Side-chain replacements in a nanobody directed at a Pseudomonas NIPSNAP protein

The target is a NIPSNAP domain-containing protein from Pseudomonas. The site addressed by the binder, a nanobody, combines helical surfaces with neighbouring strands and a loop.

Target sequence: MITCHVKYVIDPYQVPAFESYSRHWIRVVTRMGGNHHGYFLPAEGANNIAYCLFSFSSLADYEQYRREAGVDPECVQLVTQATEQKLILSYERSFLRPILD

Starting nanobody: EVQLLESGGGEVQPGGSLRLSCAASGFTLSSSRMSWYRQAPGKQREWVSYITKEGRTYYAESVKGRFTISRDNAKNTLYLQMSSLRAEDTAVYYCAKIDFDDDGGFPPLATIVWGQGTLVTVKP

Predicted structure:
């Protein structure tokens, strides 16, 4: 099992829009065979940092997800809209070994 | 240096047809995701159709069965064939070049290049 961790630097004036984007991605990852552990939005502390975590059985399964998402019309629209609105200023992606027991 | 130039807009009666063209320069059309968007007066720009690098096509539900996206790689031109046009199809139509910053992960960010737009008016 492999967990994808994403740290987002987001526009603090557009947190509601980022929340909508995040809810769509939870659904997308799930329908593409992933296990989404959720998005974590600003609450206390920094007002512009968010995280998400989702898992696949392997890096090969993650790569299949990436290829499918890259042609999927919902995914392309989500990425396009987030880019045009400047919801996300930058991101860092890491792949981690989960311990869930 | 990447440029997109739309043409083929105009006035048309309800039920009529138009073909929009988007001439691309500065890149090879098939190397990018290409899309059509439209913006009606007072509304947000909305997605209409897109074609993948491999040539697979997708459509918004509101235009499915009436619009066809295609490309001619020899002419480096994207097309939108519109038929059975309705008043709600009145909008400025834009083509877009969409590239992901994806170096092996998803979701990414994108770089988007827009054309200047071409007006389609469907008379009431």
């Amino acid at each position: 099992m492999i967990t994808c961790h994403v740290k987002y630097v987001i526009d603090p004036y557009q947190v509601p829009a980022f929340e909508s984007y995040s809810r769509h991605w939870i659904r997308v990852v799930t329908r593409m065979g992933g296990n989404h552990h959720g998005y974590f939005l600003p609450a206390e502390g920094a007002n512009n940092i968010a995280y998400c975590l989702f898992s696949f059985s392997s890096l090969a399964d993650y790569e299949q997800y990436r290829r499918e998402a890259g042609v999927d019309p919902e995914c392309v629209q989500l990425v396009t809209q987030a880019t045009e609105q400047k919801l996300i200023l930058s991101y860092e992606r890491s792949f981690l070994r989960p311990i869930l027991d | 240096e990447v440029q997109l130039l739309e043409s083929g807009g105009g006035e048309v009666q309800p039920g009529g047809s138009l073909r929009l063209s988007c001439a691309a320069s500065g890149f090879t059309l098939s190397s990018s995701r290409m899309s059509w968007y439209r913006q009606a007066p007072g509304k947000q720009r909305e997605w209409v159709s897109y074609i993948t690098k491999e040539g697979r096509t997708y459509y918004a539900e509101s235009v499915k069965g009436r619009f066809t996206i295609s490309r001619d790689n020899a002419k480096n031109t994207l097309y939108l064939q519109m038929s059975s046009l309705r008043a709600e199809d009145t909008a400025v139509y834009y083509c877009a070049k969409i590239d992901f910053d994806d170096d092996g992960g998803f979701p990414p960010l994108a770089t988007i290049v827009w054309g200047q737009g071409t007006l389609v008016t469907v008379k009431p």

All structures and binding outcomes described here are computed rather than measured. Residues are numbered sequentially along each chain, not by an antibody scheme. Each trial alters the working design, meaning the best nanobody so far, and is compared with it.

Trial 1. The replacement p.Pro107Gly alters a CDR3 proline that rests against target Trp25 and hydrogen-bonds through its backbone to target Arg93. It is predicted to impair binding and is set aside. Glycine only grazes target Val79 and Arg93, and binder Phe106 loses its backbone hydrogen bonds to target Tyr62 and Tyr65. In this sequence, the rigid proline probably helps to position the loop.

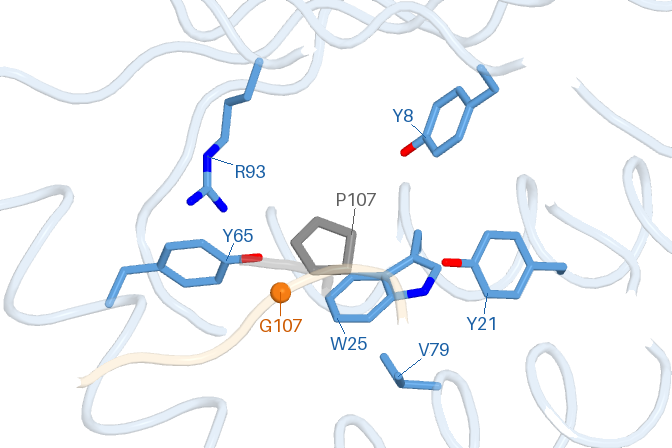
The p.Pro107Gly site, with the old side chain in gray, the new residue in orange and target residues, including Trp25, Val79 and Arg93, in blue. Only one of the repeated predictions is pictured each time, with dashes for its possible hydrogen bonds; the text counts only contacts that most of the models share.

Trial 2. In CDR3, p.Asp103Glu lengthens an acidic residue that has no lasting contact with the target. Of the two, working design and variant, neither is predicted to be the better binder, so aspartate stays. Glutamate gains a backbone hydrogen bond to target Arg66, apparently with little net benefit here.

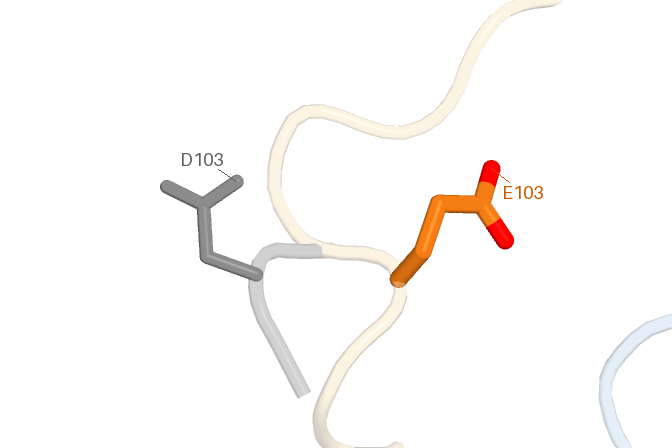
The p.Asp103Glu site, with the old binder overlaid on the new pose and no target residue near enough to draw.

Trial 3. The replacements p.Phe106Ala and p.Pro107Gly are made together in CDR3. The phenylalanine lies among target Trp25, Tyr65, Arg66, Ala69, Gly70, Cys75 and Val79, while the proline meets Trp25 and Arg93. The computed verdict is worsened binding, and the pair is not kept. Ala106 packs only against target Ala69, and Gly107 makes glancing contact, suggesting that little compensates for the missing rings.

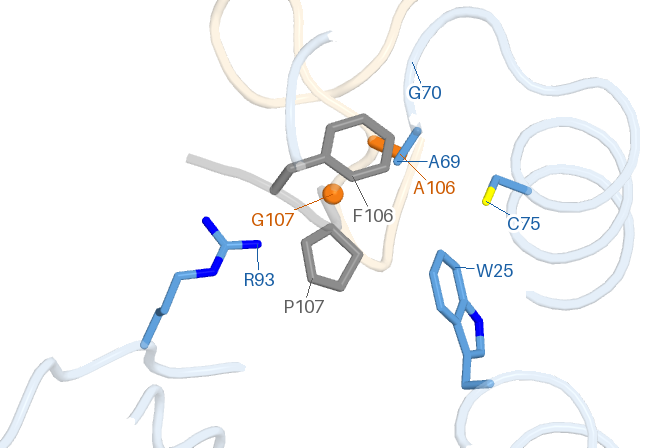
The p.Phe106Ala and p.Pro107Gly sites near target Trp25, Ala69 and Arg93, with the old binder overlaid on the new pose.

Trial 4. The replacement p.Phe100Pro removes a CDR3 aromatic ring that covers target Gly70, Val76 and Val79. The variant is predicted to be strongly affinity-lowering and is discarded. Proline makes no persistent contact, and binder Phe106 loses its hold on target Tyr62, Arg66 and Cys75. Lost hydrophobic packing is the likely cause, perhaps compounded by proline's constraint on the backbone.

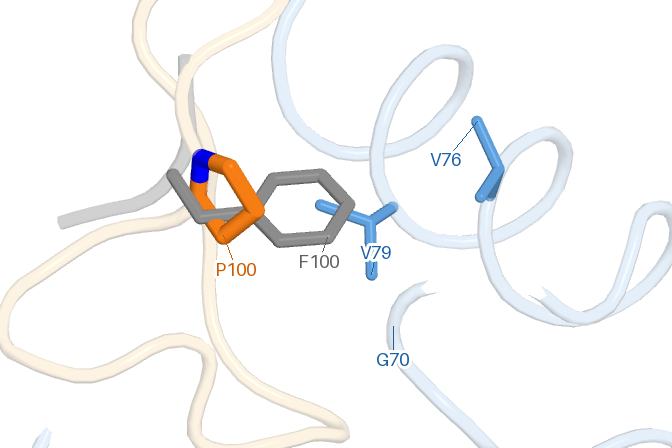
The p.Phe100Pro site with target Gly70, Val76 and Val79.

Trial 5. The replacement p.Pro108Thr changes a CDR3 proline lying against target Val79. Per the model, it probably enhances recognition of the target, and it enters the working design. Threonine retains the Val79 contact, while packing is lost between binder Phe106 and target Cys75 and between binder Ala110 and target Thr83. These contacts do not explain the gain, although a less constrained backbone may contribute.

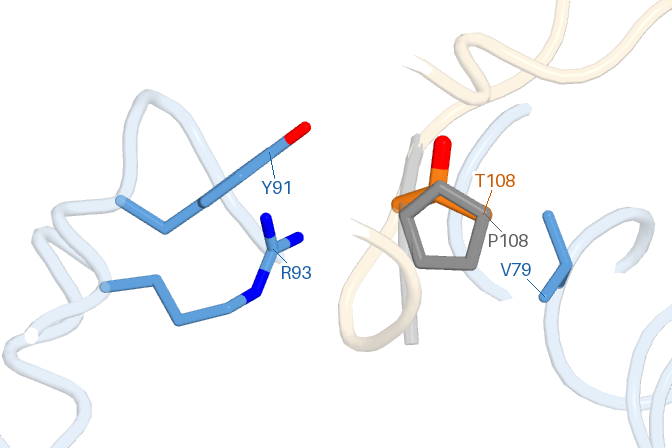
The p.Pro108Thr site with target Val79, Tyr91 and Arg93.

Trial 6. The replacement p.Phe106Pro acts on a residue that now touches target Trp25, Arg66, Ala69, Gly70 and Val79. It is predicted to impair binding severely and is dropped. Proline packs against target Trp25, Tyr65, Arg66 and Ala69 but not Gly70 or Val79, and binder Thr108 also leaves Val79. Its ring may impose a backbone shape that fits this site poorly.

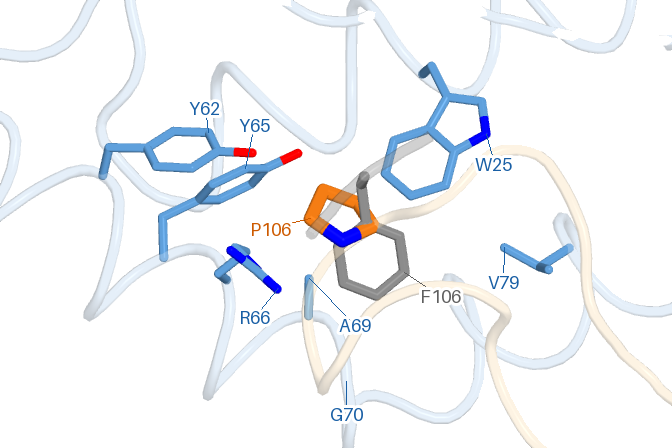
The p.Phe106Pro site with target residues including Trp25, Tyr65, Arg66 and Ala69.

Trial 7. The replacement p.Pro107Gly is tried beside Thr108, where the proline contacts the target strand residues Val6, Tyr8, Tyr91 and Arg93. Of the two designs, the better predicted binder is the working design, which stands. Glycine merely brushes target Val79, and binder Thr108 loses its packing there. With the neighbouring phenylalanine present, the added flexibility seems not to repay the lost strand contacts.

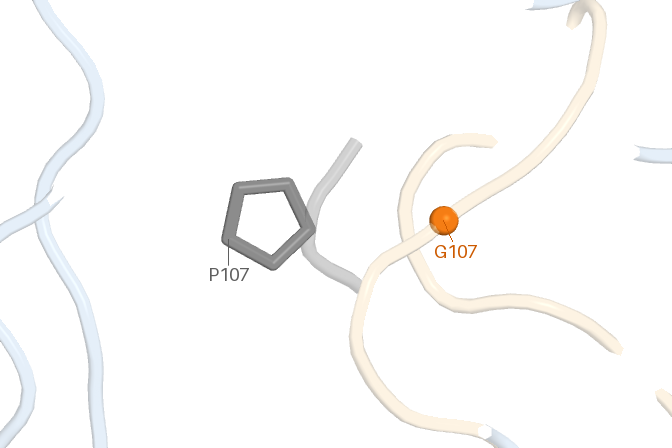
The p.Pro107Gly site, with the old binder superposed on the new pose and no target residue within drawing range.

Trial 8. The replacement p.Ile112Leu concerns a CDR3 residue seated against Thr80, Thr83 and Glu84 of a target helix. The modelled verdict is greatly worsened binding, so isoleucine remains. Leucine keeps target Thr80 and Glu84 but loses Thr83. Since the two side chains are isomers, the position of the branch probably matters, though this small contact change hardly accounts for so large an effect.

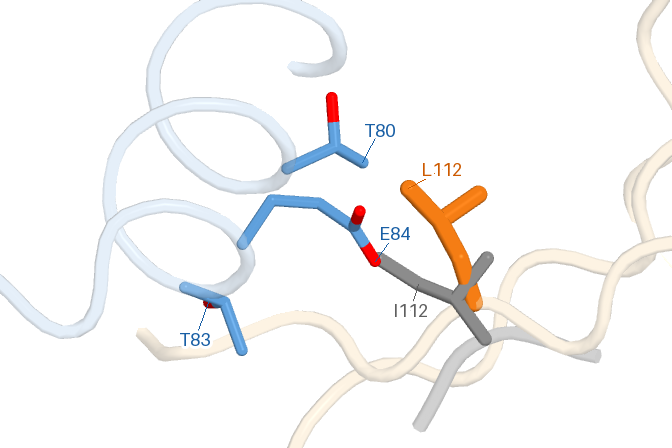
The p.Ile112Leu site with target Thr80, Thr83 and Glu84.

Trial 9. The replacement p.Asp103Glu is repeated with Thr108 present, the aspartate now lightly touching target Arg93. The variant is predicted to be affinity-enhancing and becomes the working design. Glu103 again forms a backbone hydrogen bond to target Arg66, and binder Asp102 gains a hydrogen bond to target Tyr91, although binder Phe106 loses some contacts. The contrast with trial 2 suggests that Thr108 lets the loop profit from the longer acid.

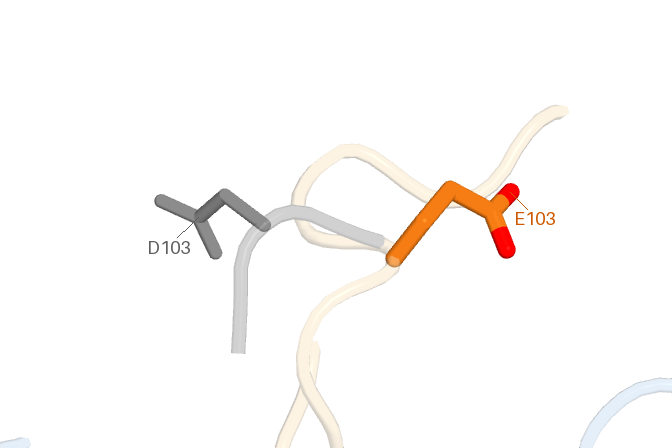
The p.Asp103Glu site, with the old binder superposed on the new pose and no target residue close enough to appear.

Trial 10. The replacement p.Pro107Gly is made with both Glu103 and Thr108 present, the proline still meeting target Val6, Tyr8, Tyr91 and Arg93. Per the model, it probably impairs recognition greatly, and it is not retained. Glycine only skims target Val79, and binder Trp47, Ile98 and Phe100 lose contact with target Gln77, Val76 and Gly70, respectively. Despite some gains elsewhere, the disturbance appears to spread across the interface.

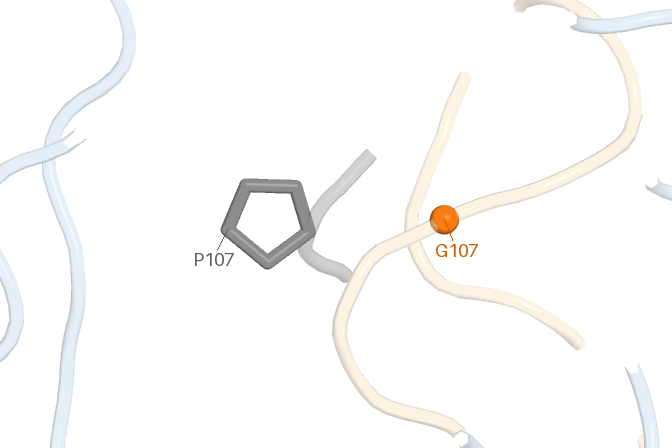
The p.Pro107Gly site, with the old binder laid over the new pose and the target too distant to draw.

Trial 11. The replacements p.Tyr50Leu in CDR2 and p.Asp102Arg in CDR3 are combined. The tyrosine packs against target Val71, Pro73 and Val76 and hydrogen-bonds to the Val71 backbone; the aspartate hydrogen-bonds to target Tyr91 and forms a salt bridge with Arg93. The pair is predicted to impair binding severely and is rejected. Leu50 scarcely reaches target Gly70, and Arg102 only grazes target Arg66 and Tyr91. Lost aromatic packing, a positive charge near target arginines, or both could be responsible.

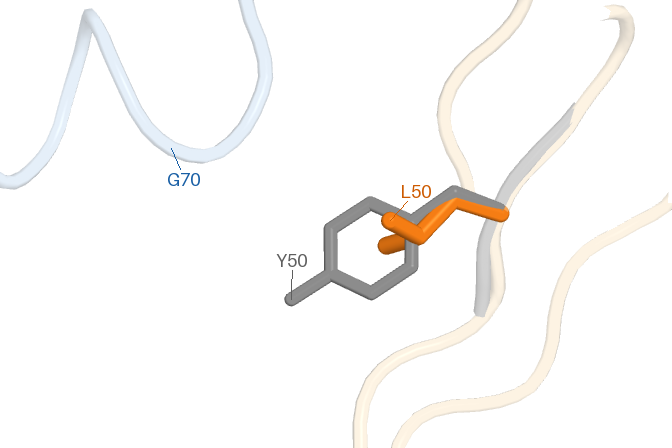
The p.Tyr50Leu site with target Gly70, the old binder overlaid on the new pose.

Trial 12. The replacement p.Phe106Ala, made alone, removes a ring that contacts target Trp25, Ala69, Gly70 and Val79. Of the two, the working design is expected to bind better and is kept. Alanine makes only faint contact with target Tyr62, Arg66 and Arg93, and binder Asp102 loses its bond to target Tyr91. Next to Pro107, the small residue may be unable to find other packing.

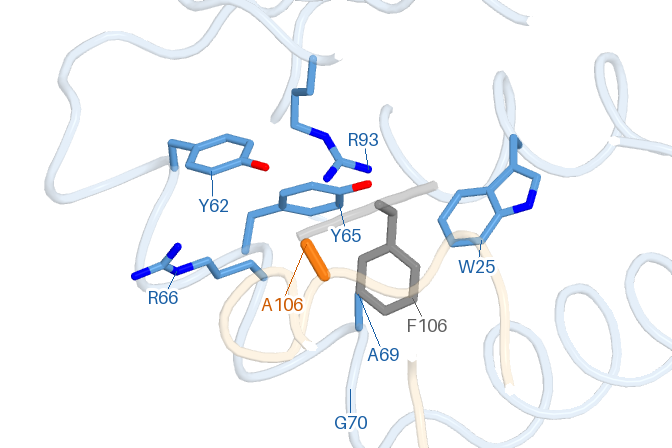
The p.Phe106Ala site with target residues including Trp25, Tyr62, Arg66 and Arg93.

Trial 13. The replacement p.Tyr58Phe removes the hydroxyl from a CDR2 ring resting on target Pro73. The computed verdict is essentially steady binding, and tyrosine stays. Phenylalanine makes the same contact, which suggests that the hydroxyl contributes little.

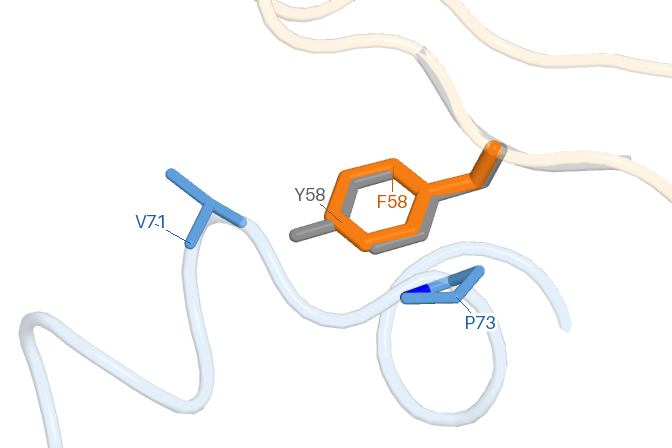
The p.Tyr58Phe site with target Val71 and Pro73.

Trial 14. The replacement p.Leu109Asn puts an amide in place of a CDR3 leucine loosely touching target Val79, Thr83, Ile88 and Tyr91. The variant is modelled as strongly affinity-lowering and is discarded. Asparagine packs against target Ile88 and Tyr91 and hydrogen-bonds to the Ile88 backbone, but binder Ile98, Asp102 and Pro107 each lose contacts. The new bond probably fails to repay the cost of moving a polar group from water into largely nonpolar surroundings.

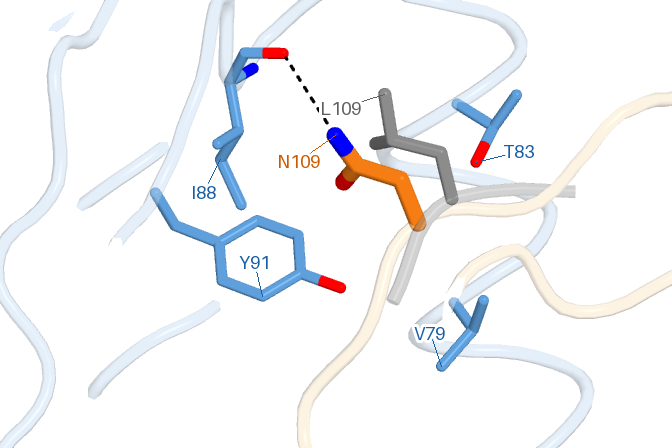
The p.Leu109Asn site with target Val79, Thr83, Ile88 and Tyr91.

Trial 15. The replacements p.Phe106Ala and p.Pro107Gly are paired again, now alongside Glu103 and Thr108. The phenylalanine touches target Trp25, Ala69, Gly70 and Val79, and the proline Val6, Tyr8, Tyr91 and Arg93. Per the model, the pair probably enhances recognition, and both are carried forward. Ala106 packs against target Trp25 and Phe54, with backbone hydrogen bonds to Tyr65 and Arg93, while the Gly107 backbone bonds to target Tyr8 and Tyr21. Target Arg66 exchanges its bond to binder Glu103 for a salt bridge with binder Asp102. A small, flexible segment can plausibly settle where either ring would obstruct it. Each replacement alone was unfavourable in this same design (trials 10 and 12), as was the pair in trial 3, so the gain appears to need both, together with Thr108, Glu103 or the two combined.

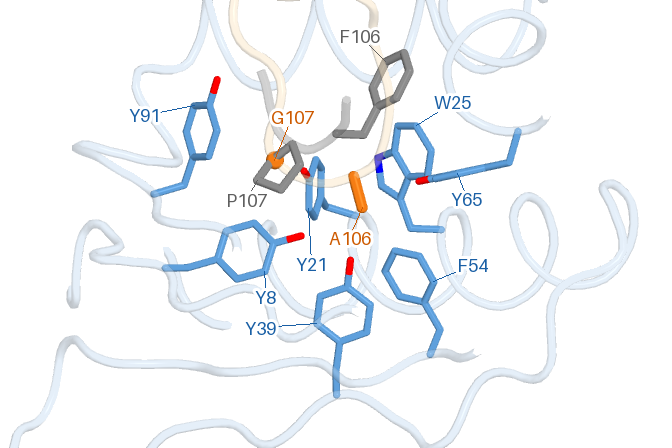
The p.Phe106Ala and p.Pro107Gly sites with target residues including Tyr8, Tyr21, Trp25, Phe54 and Tyr65.

Trial 16. The replacements p.Thr52Leu and p.Leu109Thr alter a CDR2 threonine on target Val71 and the CDR3 leucine now packed against target Ala82, Ile88 and Tyr91. Together they are predicted to impair binding and are not adopted. Leu52 still meets Val71, whereas Thr109 retains only Ile88. Reduced hydrophobic packing at position 109 would agree with trial 14, but neither replacement is isolated here.

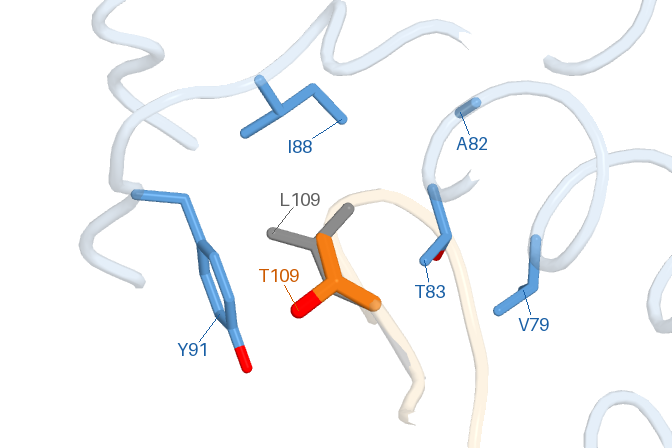
The p.Leu109Thr site with target residues including Ala82, Ile88 and Tyr91.

Trial 17. The replacement p.Thr108Phe enlarges a CDR3 residue that touches target Val79 and now hydrogen-bonds to target Arg93. Of the two, the working design is by far the better predicted binder and remains. Phenylalanine lies against target Arg66 and Arg93 instead, and binder Asp102 loses its links to target Tyr91 and Arg93. The bulky ring, which lacks a hydroxyl, probably disrupts this polar network.

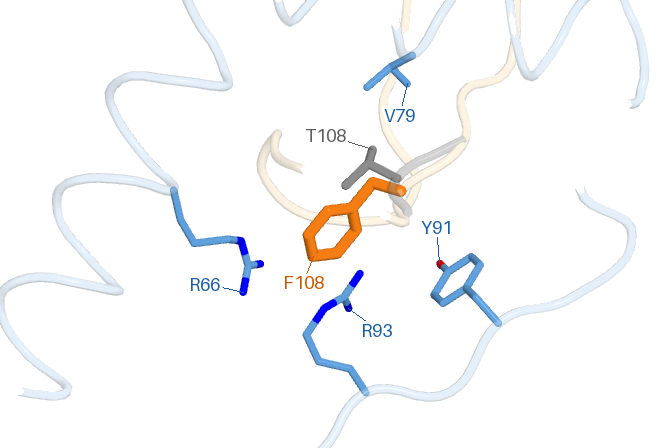
The p.Thr108Phe site with target Arg66, Val79, Tyr91 and Arg93.

Trial 18. The replacement p.Phe100Val shortens the CDR3 side chain spanning target Gly70, Val76 and Val79. The predicted verdict is much worsened binding, and phenylalanine is retained. Valine scarcely reaches target Val79, binder Tyr50 loses target Val76, and binder Asp101 loses target Tyr91. Taken with trial 4, this suggests that the position needs the reach of a large ring as well as hydrophobicity.

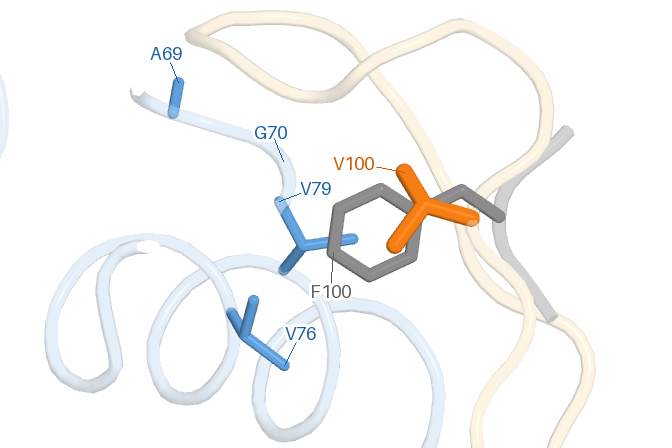
The p.Phe100Val site with target Ala69, Gly70, Val76 and Val79.

The best design overall is that of trial 15, carrying p.Asp103Glu, p.Phe106Ala, p.Pro107Gly and p.Pro108Thr. It is predicted to bind far better than the starting nanobody, and its interface is modelled with confidence.

Final nanobody: EVQLLESGGGEVQPGGSLRLSCAASGFTLSSSRMSWYRQAPGKQREWVSYITKEGRTYYAESVKGRFTISRDNAKNTLYLQMSSLRAEDTAVYYCAKIDFDDEGGAGTLATIVWGQGTLVTVKP

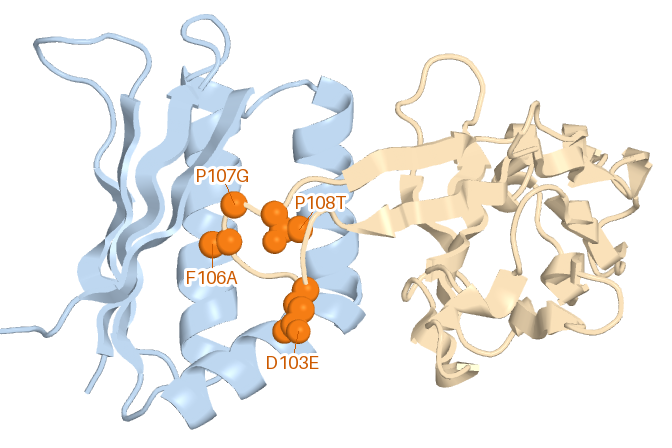
The whole final complex, with the target in pale blue, the binder in pale orange and side chains that differ from the start as orange spheres.

Against the target's helical surface, the predictions favour closely fitted nonpolar side chains: binder Phe100 over target Gly70, Val76 and Val79, and binder Ile112 along target Thr80, Thr83 and Glu84. Binder Trp47, Tyr50 and Tyr58 surround target Pro73, with phenylalanine serving about as well at position 58. Binder Leu109 supplies the hydrophobic contact with target Ile88 and Tyr91. Hydrogen bonds from binder Arg33, Ala110 and Trp114 appear in both starting and final models, though these positions are untested.

Toward the strands, the predictions favour acidic residues near target Arg66, Tyr91 and Arg93, namely binder Asp101, Asp102 and Glu103, with a small hydroxyl-bearing residue at 108. In that setting they favour Ala106 and Gly107 as a pair, offering backbone hydrogen bonds to the target's tyrosines. They disfavour either half of that pair alone, proline at 100 or 106, valine at 100, a bulky ring at 108, a polar residue at 109, leucine at 112, and the combination of leucine at 50 with arginine at 102.